# Minibinder variants against ribosome-binding factor A

The target was bacterial ribosome-binding factor A.

Target sequence: MSYRVDRVEHLVKEEISDILLHKIEDVDLGFLTVTNVRMSPDLRVASIYLSVFEKEKREIVLERIKDRTGFIRTELAHRIRIRFVPELRFFIDDTLDYVEKIEGLIKKIHEDDNKQNNKPGTP

Starting binder sequence: SRADVERAKRFKARAALNPFKDEENPEILRYLRDMLEAIEGMESLAEVQRRYRAFMSDALAIKRAER

Predicted structure:
Amino acid sequence: MSYRVDRVEHLVKEEISDILLHKIEDVDLGFLTVTNVRMSPDLRVASIYLSVFEKEKREIVLERIKDRTGFIRTELAHRIRIRFVPELRFFIDDTLDYVEKIEGLIKKIHEDDNKQNNKPGTP
Amino acid sequence: SRADVERAKRFKARAALNPFKDEENPEILRYLRDMLEAIEGMESLAEVQRRYRAFMSDALAIKRAER
């Protein structure tokens, strides 16, 4: 059953990503990414985790998506062939802010190493 | 504007953390590389976002065709 749950999670993640990208045209969602989908073991509930690029817009974008849950669920139903179309629950995922910060620091360290000759010993 | 350039820079870092960053499909990886190279020189957030959205659309279409 865990392989089936994993497959459904990937399928739902991909189809929800496409729906949010292409089918929500009446409002501005800015830039958002579906970062994870967690299915209940019975496949009746899908928890959809969203990273919204502009931190100050996160709550309004979440509200706009929640207001359209019925439409999104109907679109999902047209795209997947599972016995139950899951109930959709949407959440903000802000972990990419932290990952982005760490990746930027790592890149800076590598660039400094490449560009600087023996800089670490200089004040 | 300068605020727009800074937001574009931040968005480029976020684009590298996209859902397909660990993808194994070589066609998707090529599209990802092409997108990251294309946005590197862009200064407008809107341009970067449009290019990223095009990549996402292509990658998702490839994943759908695989099913």

All structures were predicted, and each mutation's effect was inferred from the computed interface rather than measured.

## Helices 3 and 1 at the target's acidic and aromatic surfaces

Candidate 1 changed Lys63 to Tyr in helix 3 of the starting binder, the first incumbent. The lysine had rested against target Glu14. The mutation was predicted to destabilize the complex severely, and no reliable binding pose emerged. A flexible, positive side chain probably suited this acidic neighbor better than a bulky neutral ring.

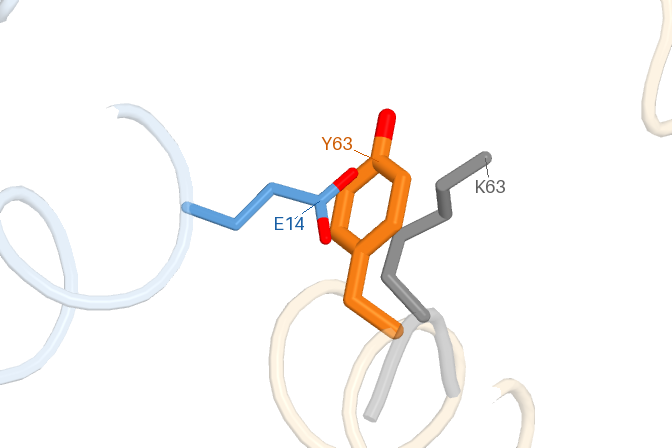
Lys63 to Tyr beside target Glu14, overlaid on the earlier pose, with the old side chain gray, the new one orange and target residues blue. Each close-up shows one of several predicted models, with close polar atoms joined by dashes; the description keeps to bonds found in a majority of the models.

Candidate 2 combined Arg14 to Glu in helix 1 with Leu45 to Glu in helix 3. Arg14 had formed salt bridges with target Asp97 and Glu100, hydrogen-bonded to Ser51 and touched Phe53 and Leu96, close to the like charge of Arg58. Binder Leu45 had also touched target Phe53. Together the mutations were predicted to destabilize the complex, leaving the binder's placement uncertain. Acids near an aromatic ring and other acids were plausibly unfavorable, but neither mutation could be blamed individually.

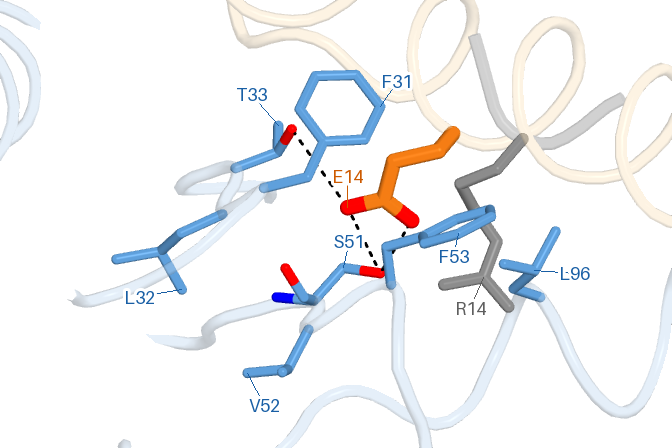
Arg14 to Glu among target residues including Ser51, Phe53 and Leu96.

Candidate 3 shortened binder Leu60 to Ala, where helix 3 had lain against target Glu14, Ser17 and Asp18. A large destabilization was predicted. There was no dependable pose to inspect, but alanine was probably too small to cover the same surface. Even charged residues offer nonpolar side-chain carbons for a leucine to lie against.

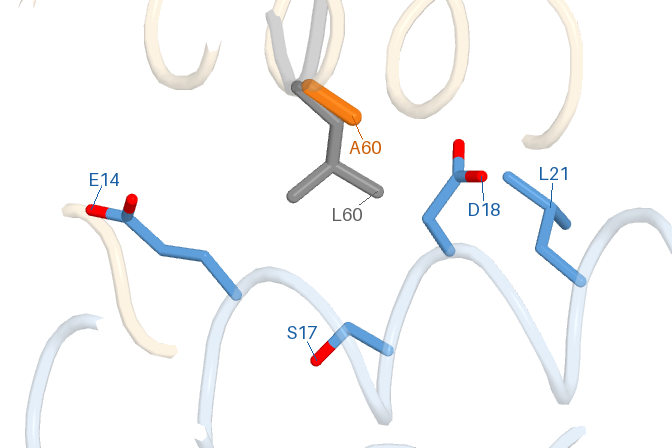
Leu60 to Ala, overlaid on the earlier pose, with target Glu14, Ser17, Asp18 and Leu21.

Candidate 4 changed binder Arg64 to Asp, one turn farther along. The arginine had made salt bridges with target Glu15 and Asp18, although target Arg79 was nearby. This reversal was predicted to destabilize the complex greatly and gave no trustworthy pose. Pairing with the acids apparently mattered more than relieving repulsion from Arg79.

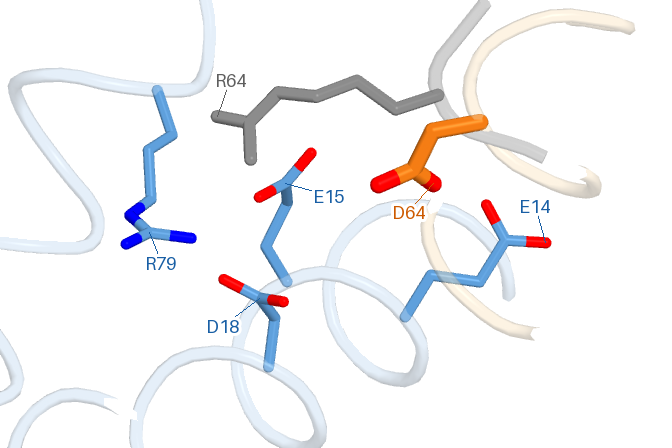
Arg64 to Asp, overlaid on the earlier pose, with target Glu14, Glu15, Asp18 and Arg79.

Candidate 5 paired Phe11 to Tyr with Leu60 to Lys. Phe11, in helix 1, had contacted the target's loop residues Phe31 and Phe53, while Leu60 had covered target Glu14, Ser17 and Asp18. The prediction was a much less stable complex with an unresolved arrangement. Burying a hydroxyl among aromatic rings, losing the leucine's fit, or both could have been responsible.

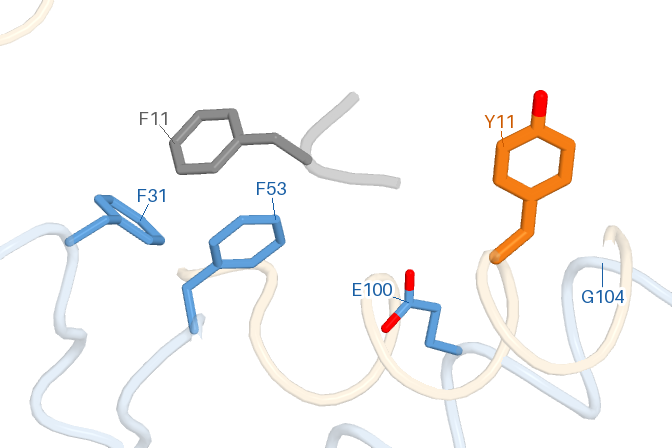
Phe11 to Tyr, overlaid on the earlier pose, with target Phe31, Phe53, Glu100 and Gly104.

Candidate 6 took binder Arg64 to Tyr, again replacing the partner of target Glu15 and Asp18. Tyrosine was predicted to be strongly destabilizing, and its contacts could not be assigned. A large side chain able to hydrogen-bond seemed no substitute for positive charge.

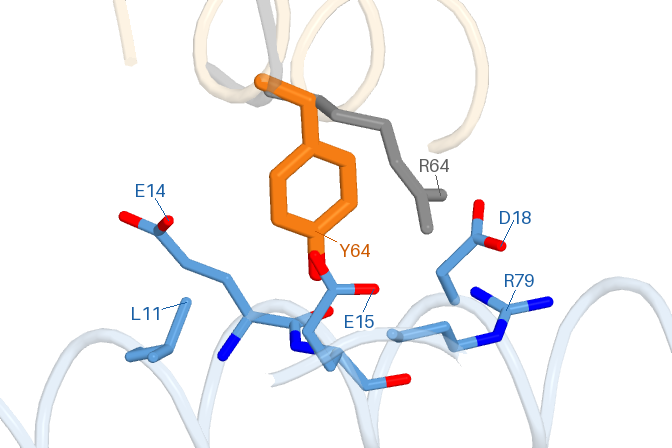
Arg64 to Tyr, overlaid on the earlier pose, with target Leu11, Glu14, Glu15, Asp18 and Arg79.

Candidate 7 changed Arg53 to Asp in helix 3. The arginine had leaned on target Leu21 and hydrogen-bonded to its backbone. Predicted stability fell sharply, and the binder found no convincing placement. Aspartate is short and cannot donate a hydrogen bond to a backbone carbonyl, so it probably filled neither role.

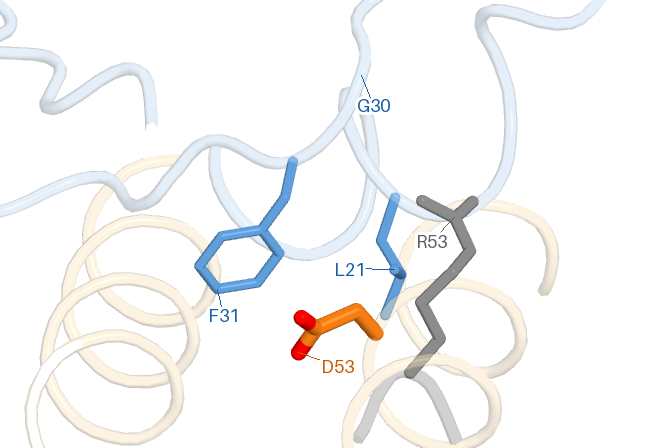
Arg53 to Asp, overlaid on the earlier pose, with target Leu21, Gly30 and Phe31.

Candidate 8 changed binder Arg64 to Gln, putting a neutral amide where arginine had paired with target Glu15 and Asp18. It was predicted to destabilize the complex, though less than aspartate or tyrosine. The pose was again uncertain. Glutamine may have been easier to accommodate, but it could not form salt bridges.

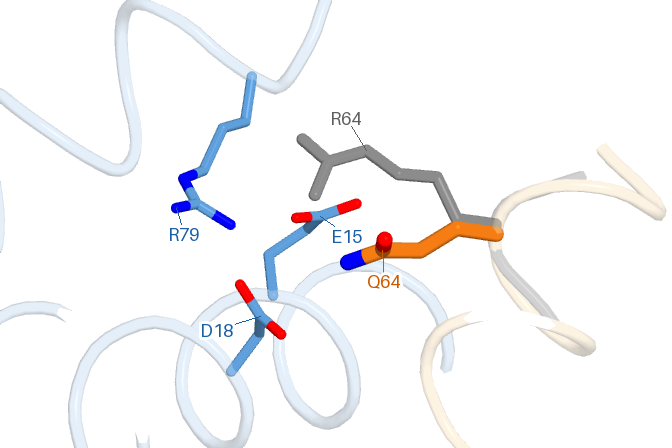
Arg64 to Gln with target Glu15, Asp18 and Arg79.

Candidate 9 joined Arg10 to Ile with Arg64 to Glu. Arg10, in helix 1, had lain against target Phe53, and Arg64 had engaged target Glu15 and Asp18. The pair was predicted to destabilize the complex and yielded no reliable pose. Losing Arg64 was a plausible cause, though why this fared less badly than aspartate alone was unexplained. The starting binder remained the incumbent.

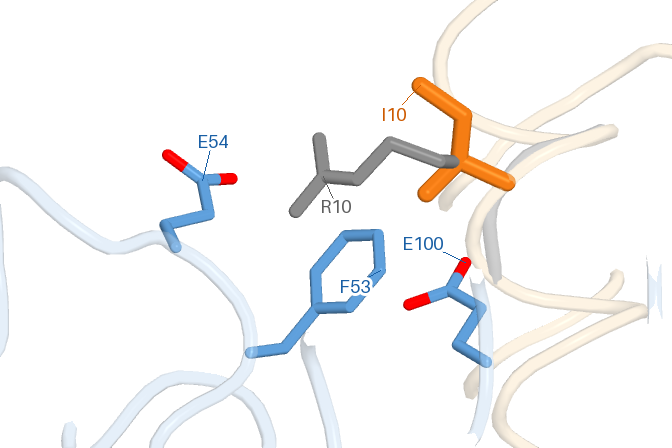
Arg10 to Ile, overlaid on the earlier pose, with target Phe53, Glu54 and Glu100.

## Binder position 14 and the middle of helix 3

Candidate 10 changed binder Arg14 to Tyr. The arginine had bridged to target Asp97 and Glu100 and contacted Ser51, Phe53 and Leu96, with target Arg58 close by. The mutation was predicted to stabilize the complex greatly, and this candidate became the incumbent. Tyr14 nestled against target Phe31, Val52, Phe53 and Leu96 and hydrogen-bonded to Arg58. Binder Ala13 also reached target Leu96, while binder Leu60 lost touch with target Ser17. Broader nonpolar packing and a hydrogen bond in place of repulsion probably outweighed the lost salt bridges.

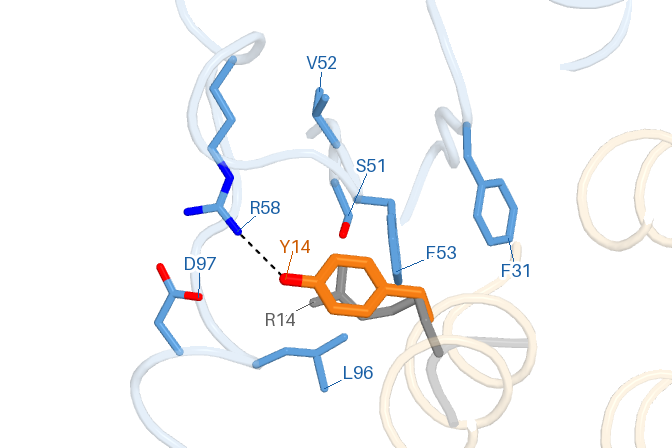
Arg14 to Tyr among target residues including Phe31, Val52, Phe53, Arg58 and Leu96.

Candidate 11 kept Tyr14 and changed binder Leu60 to Phe, where leucine had touched target Glu14 and Asp18. The complex was predicted to be heavily destabilized, with no credible pose. Since alanine had also fared badly, the site seemed to depend on leucine's size and shape as well as its nonpolar character.

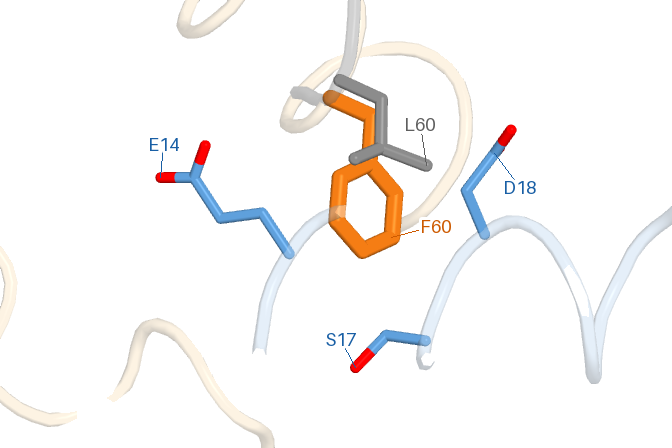
Leu60 to Phe with target Glu14, Ser17 and Asp18.

Candidate 12 changed binder Tyr14 to Lys, removing the ring that had met target Phe31, Val52, Phe53 and Leu96 and the hydrogen bond to Arg58. A steep loss of stability was predicted, and the binder could not be placed with confidence. In the incumbent's arrangement, lysine would probably have sacrificed aromatic packing and returned a positive charge to the vicinity of Arg58.

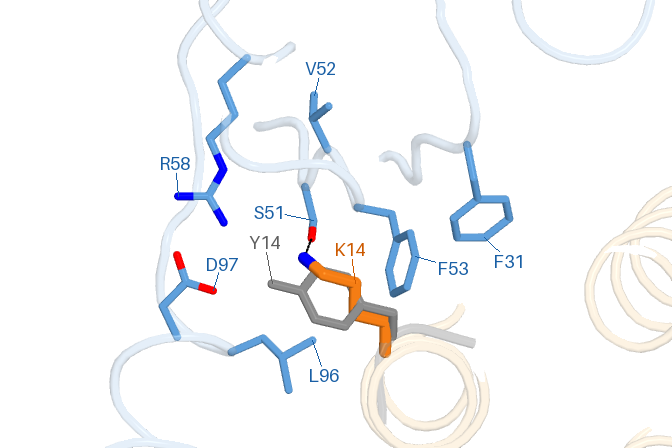
Tyr14 to Lys among target residues including Phe31, Val52, Phe53, Arg58 and Leu96.

Candidate 13 changed binder Arg53 to Gln, at the contact with target Leu21 and its backbone. This was predicted to destabilize the complex substantially, so the incumbent stood. Gln53 touched target Phe31 instead. Binder Arg7 gained a salt bridge with target Glu54, while Tyr14 hydrogen-bonded to the backbone of target Phe31 and left Val52. As with aspartate, the likely cost was losing arginine's long reach to Leu21.

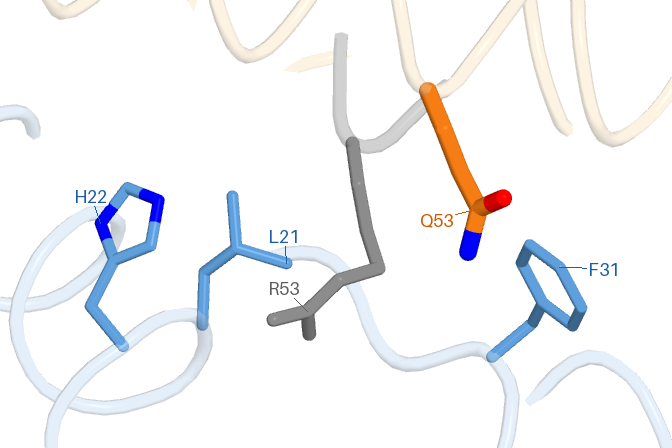
Arg53 to Gln with target Leu21, His22 and Phe31.

## Helix 1, the adjoining loop and the neighboring helices

Candidate 14 combined Tyr14 to Lys with Pro19 to Phe. Tyr14 had occupied the site formed by target Phe31, Val52, Phe53, Arg58 and Leu96. Pro19, at the end of helix 1, had touched target Lys13 and made a backbone hydrogen bond to it. The combination was predicted to stabilize the complex, and both mutations passed into the new incumbent.

The binder shifted, placing Lys14 against target Leu96 and Ile102, and Phe19 against target Lys13 and Ser17. Binder Ala8 gained contact with target Phe31 and Phe53, while binder Arg10 left Phe53. Comparison with candidate 12 showed that Phe19 made the difference when Lys14 was present, perhaps by favoring a pose in which the lysine's carbon chain found nonpolar partners. Phe19 was not tested alongside Tyr14.

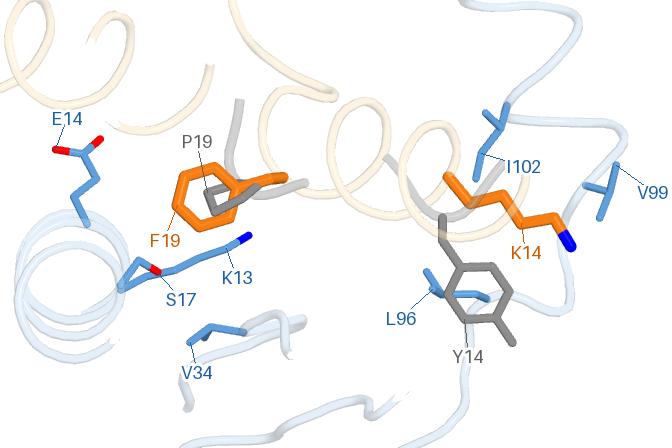
Tyr14 to Lys and Pro19 to Phe, with the old binder overlaid on the new pose, near target residues including Lys13, Ser17, Leu96 and Ile102.

Candidate 15 carried Arg33 to His and Leu60 to Lys. Arg33, in helix 2, had touched target Ile109 and formed a salt bridge with Asp113, and Leu60 had covered target Glu14, Ser17 and Asp18. The mutations were predicted to destabilize the complex severely and were dropped. In a shifted pose, His33 still touched Ile109 and hydrogen-bonded to Asp113. Lys60 paired with target Glu15 but approached Arg79, and binder Arg64 lost its own bridge to Glu15. Lysine may have traded useful packing for competition over an acid, though the histidine's share was unknown.

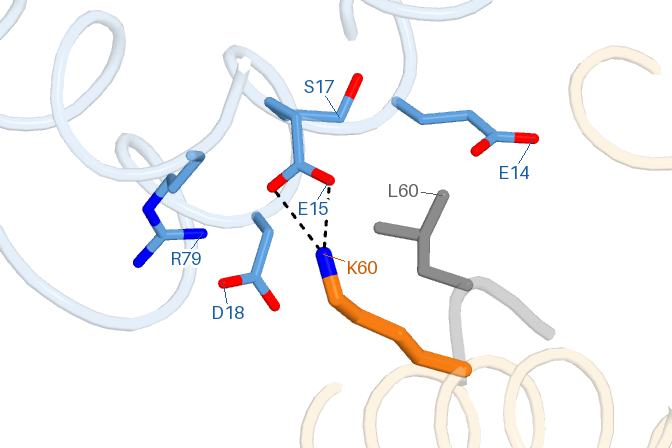
Leu60 to Lys with target Glu14, Glu15, Ser17, Asp18 and Arg79.

Candidate 16 changed Lys21 to Arg in the loop after helix 1 and Leu45 to Phe in helix 3. Lys21 had sat near target Lys13, and Leu45 had contacted target Phe31. Destabilization was predicted, and neither mutation was kept. Arg21 reached target Leu105 but lay near both Lys13 and Lys101. Phe45 still touched Phe31, while binder Gln49 lost its hydrogen bond to the backbone of target Gly30. Either added repulsion or crowding by the larger ring could have contributed.

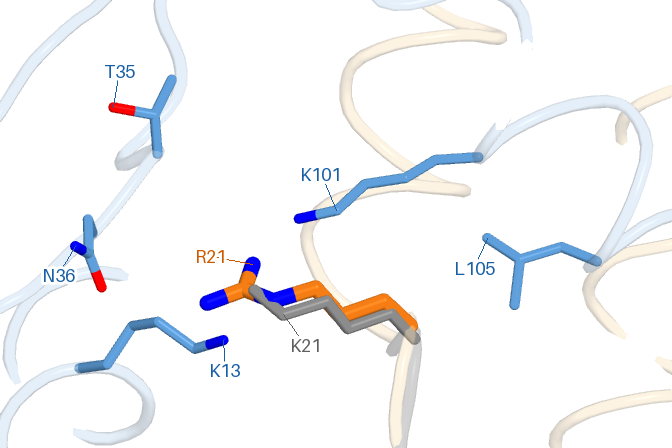
Lys21 to Arg with target Lys13, Thr35, Asn36, Lys101 and Leu105.

Candidate 17 changed Lys12 to Ala in helix 1, where the lysine had pressed against target Phe31. It was predicted to stabilize the complex greatly and became the incumbent. Ala12 only grazed Phe31, and binder Ala8 lost contact with that ring. However, binder Phe11 gained contact with target Leu32, binder Leu45 with target Phe53, and binder Tyr52 with target Phe31. Removing a long, charged side chain probably let the surrounding hydrophobic residues settle more closely.

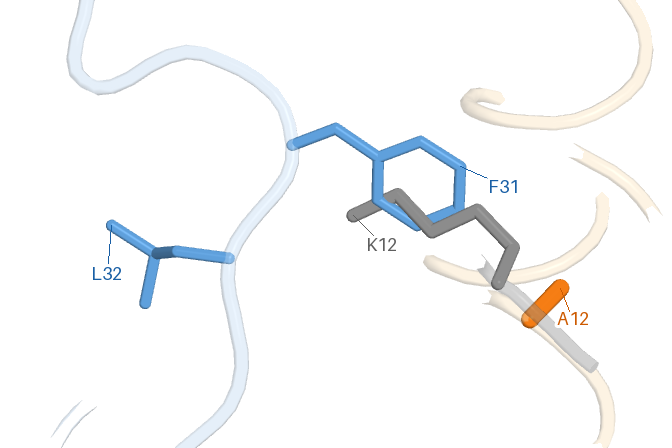
Lys12 to Ala with target Phe31 and Leu32.

## The whole interface

Candidate 17 was the best design overall, with a complex predicted to be far more stable than the starting one. Its net mutations were Lys12 to Ala, Arg14 to Lys and Pro19 to Phe.

Final binder sequence: SRADVERAKRFAAKAALNFFKDEENPEILRYLRDMLEAIEGMESLAEVQRRYRAFMSDALAIKRAER

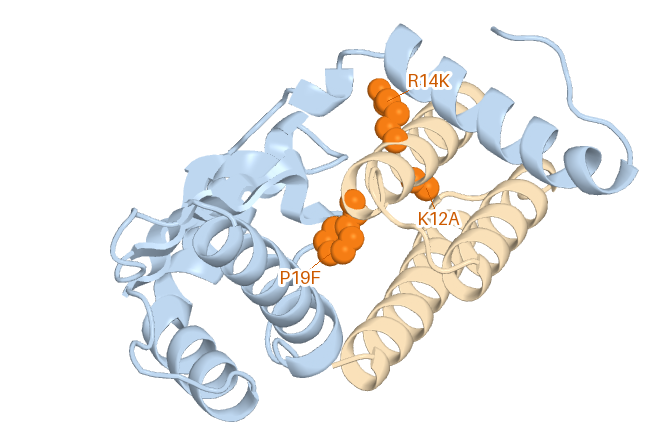
The final complex, with the target pale blue, the binder pale orange and side chains that differ from the start shown as orange spheres.

The predictions favored a largely hydrophobic face against target Phe31 and Phe53, built from binder Phe11, Leu45, Val48 and Tyr52, with a small residue at position 12. At binder position 14 they favored tyrosine alongside Pro19, whereas lysine did well only with Phe19, which lay against the target helix around Lys13 and Ser17.

Along helix 3, they favored a long hydrogen-bond donor, Arg53, for the backbone of target Leu21; a medium aliphatic residue, Leu60, against target Glu14, Ser17 and Asp18; and positive side chains, Lys63 and Arg64, facing target Glu14, Glu15 and Asp18. They argued against shortening Arg53, shrinking or enlarging Leu60, placing tyrosine at position 63, and neutralizing or reversing the charge of Arg64.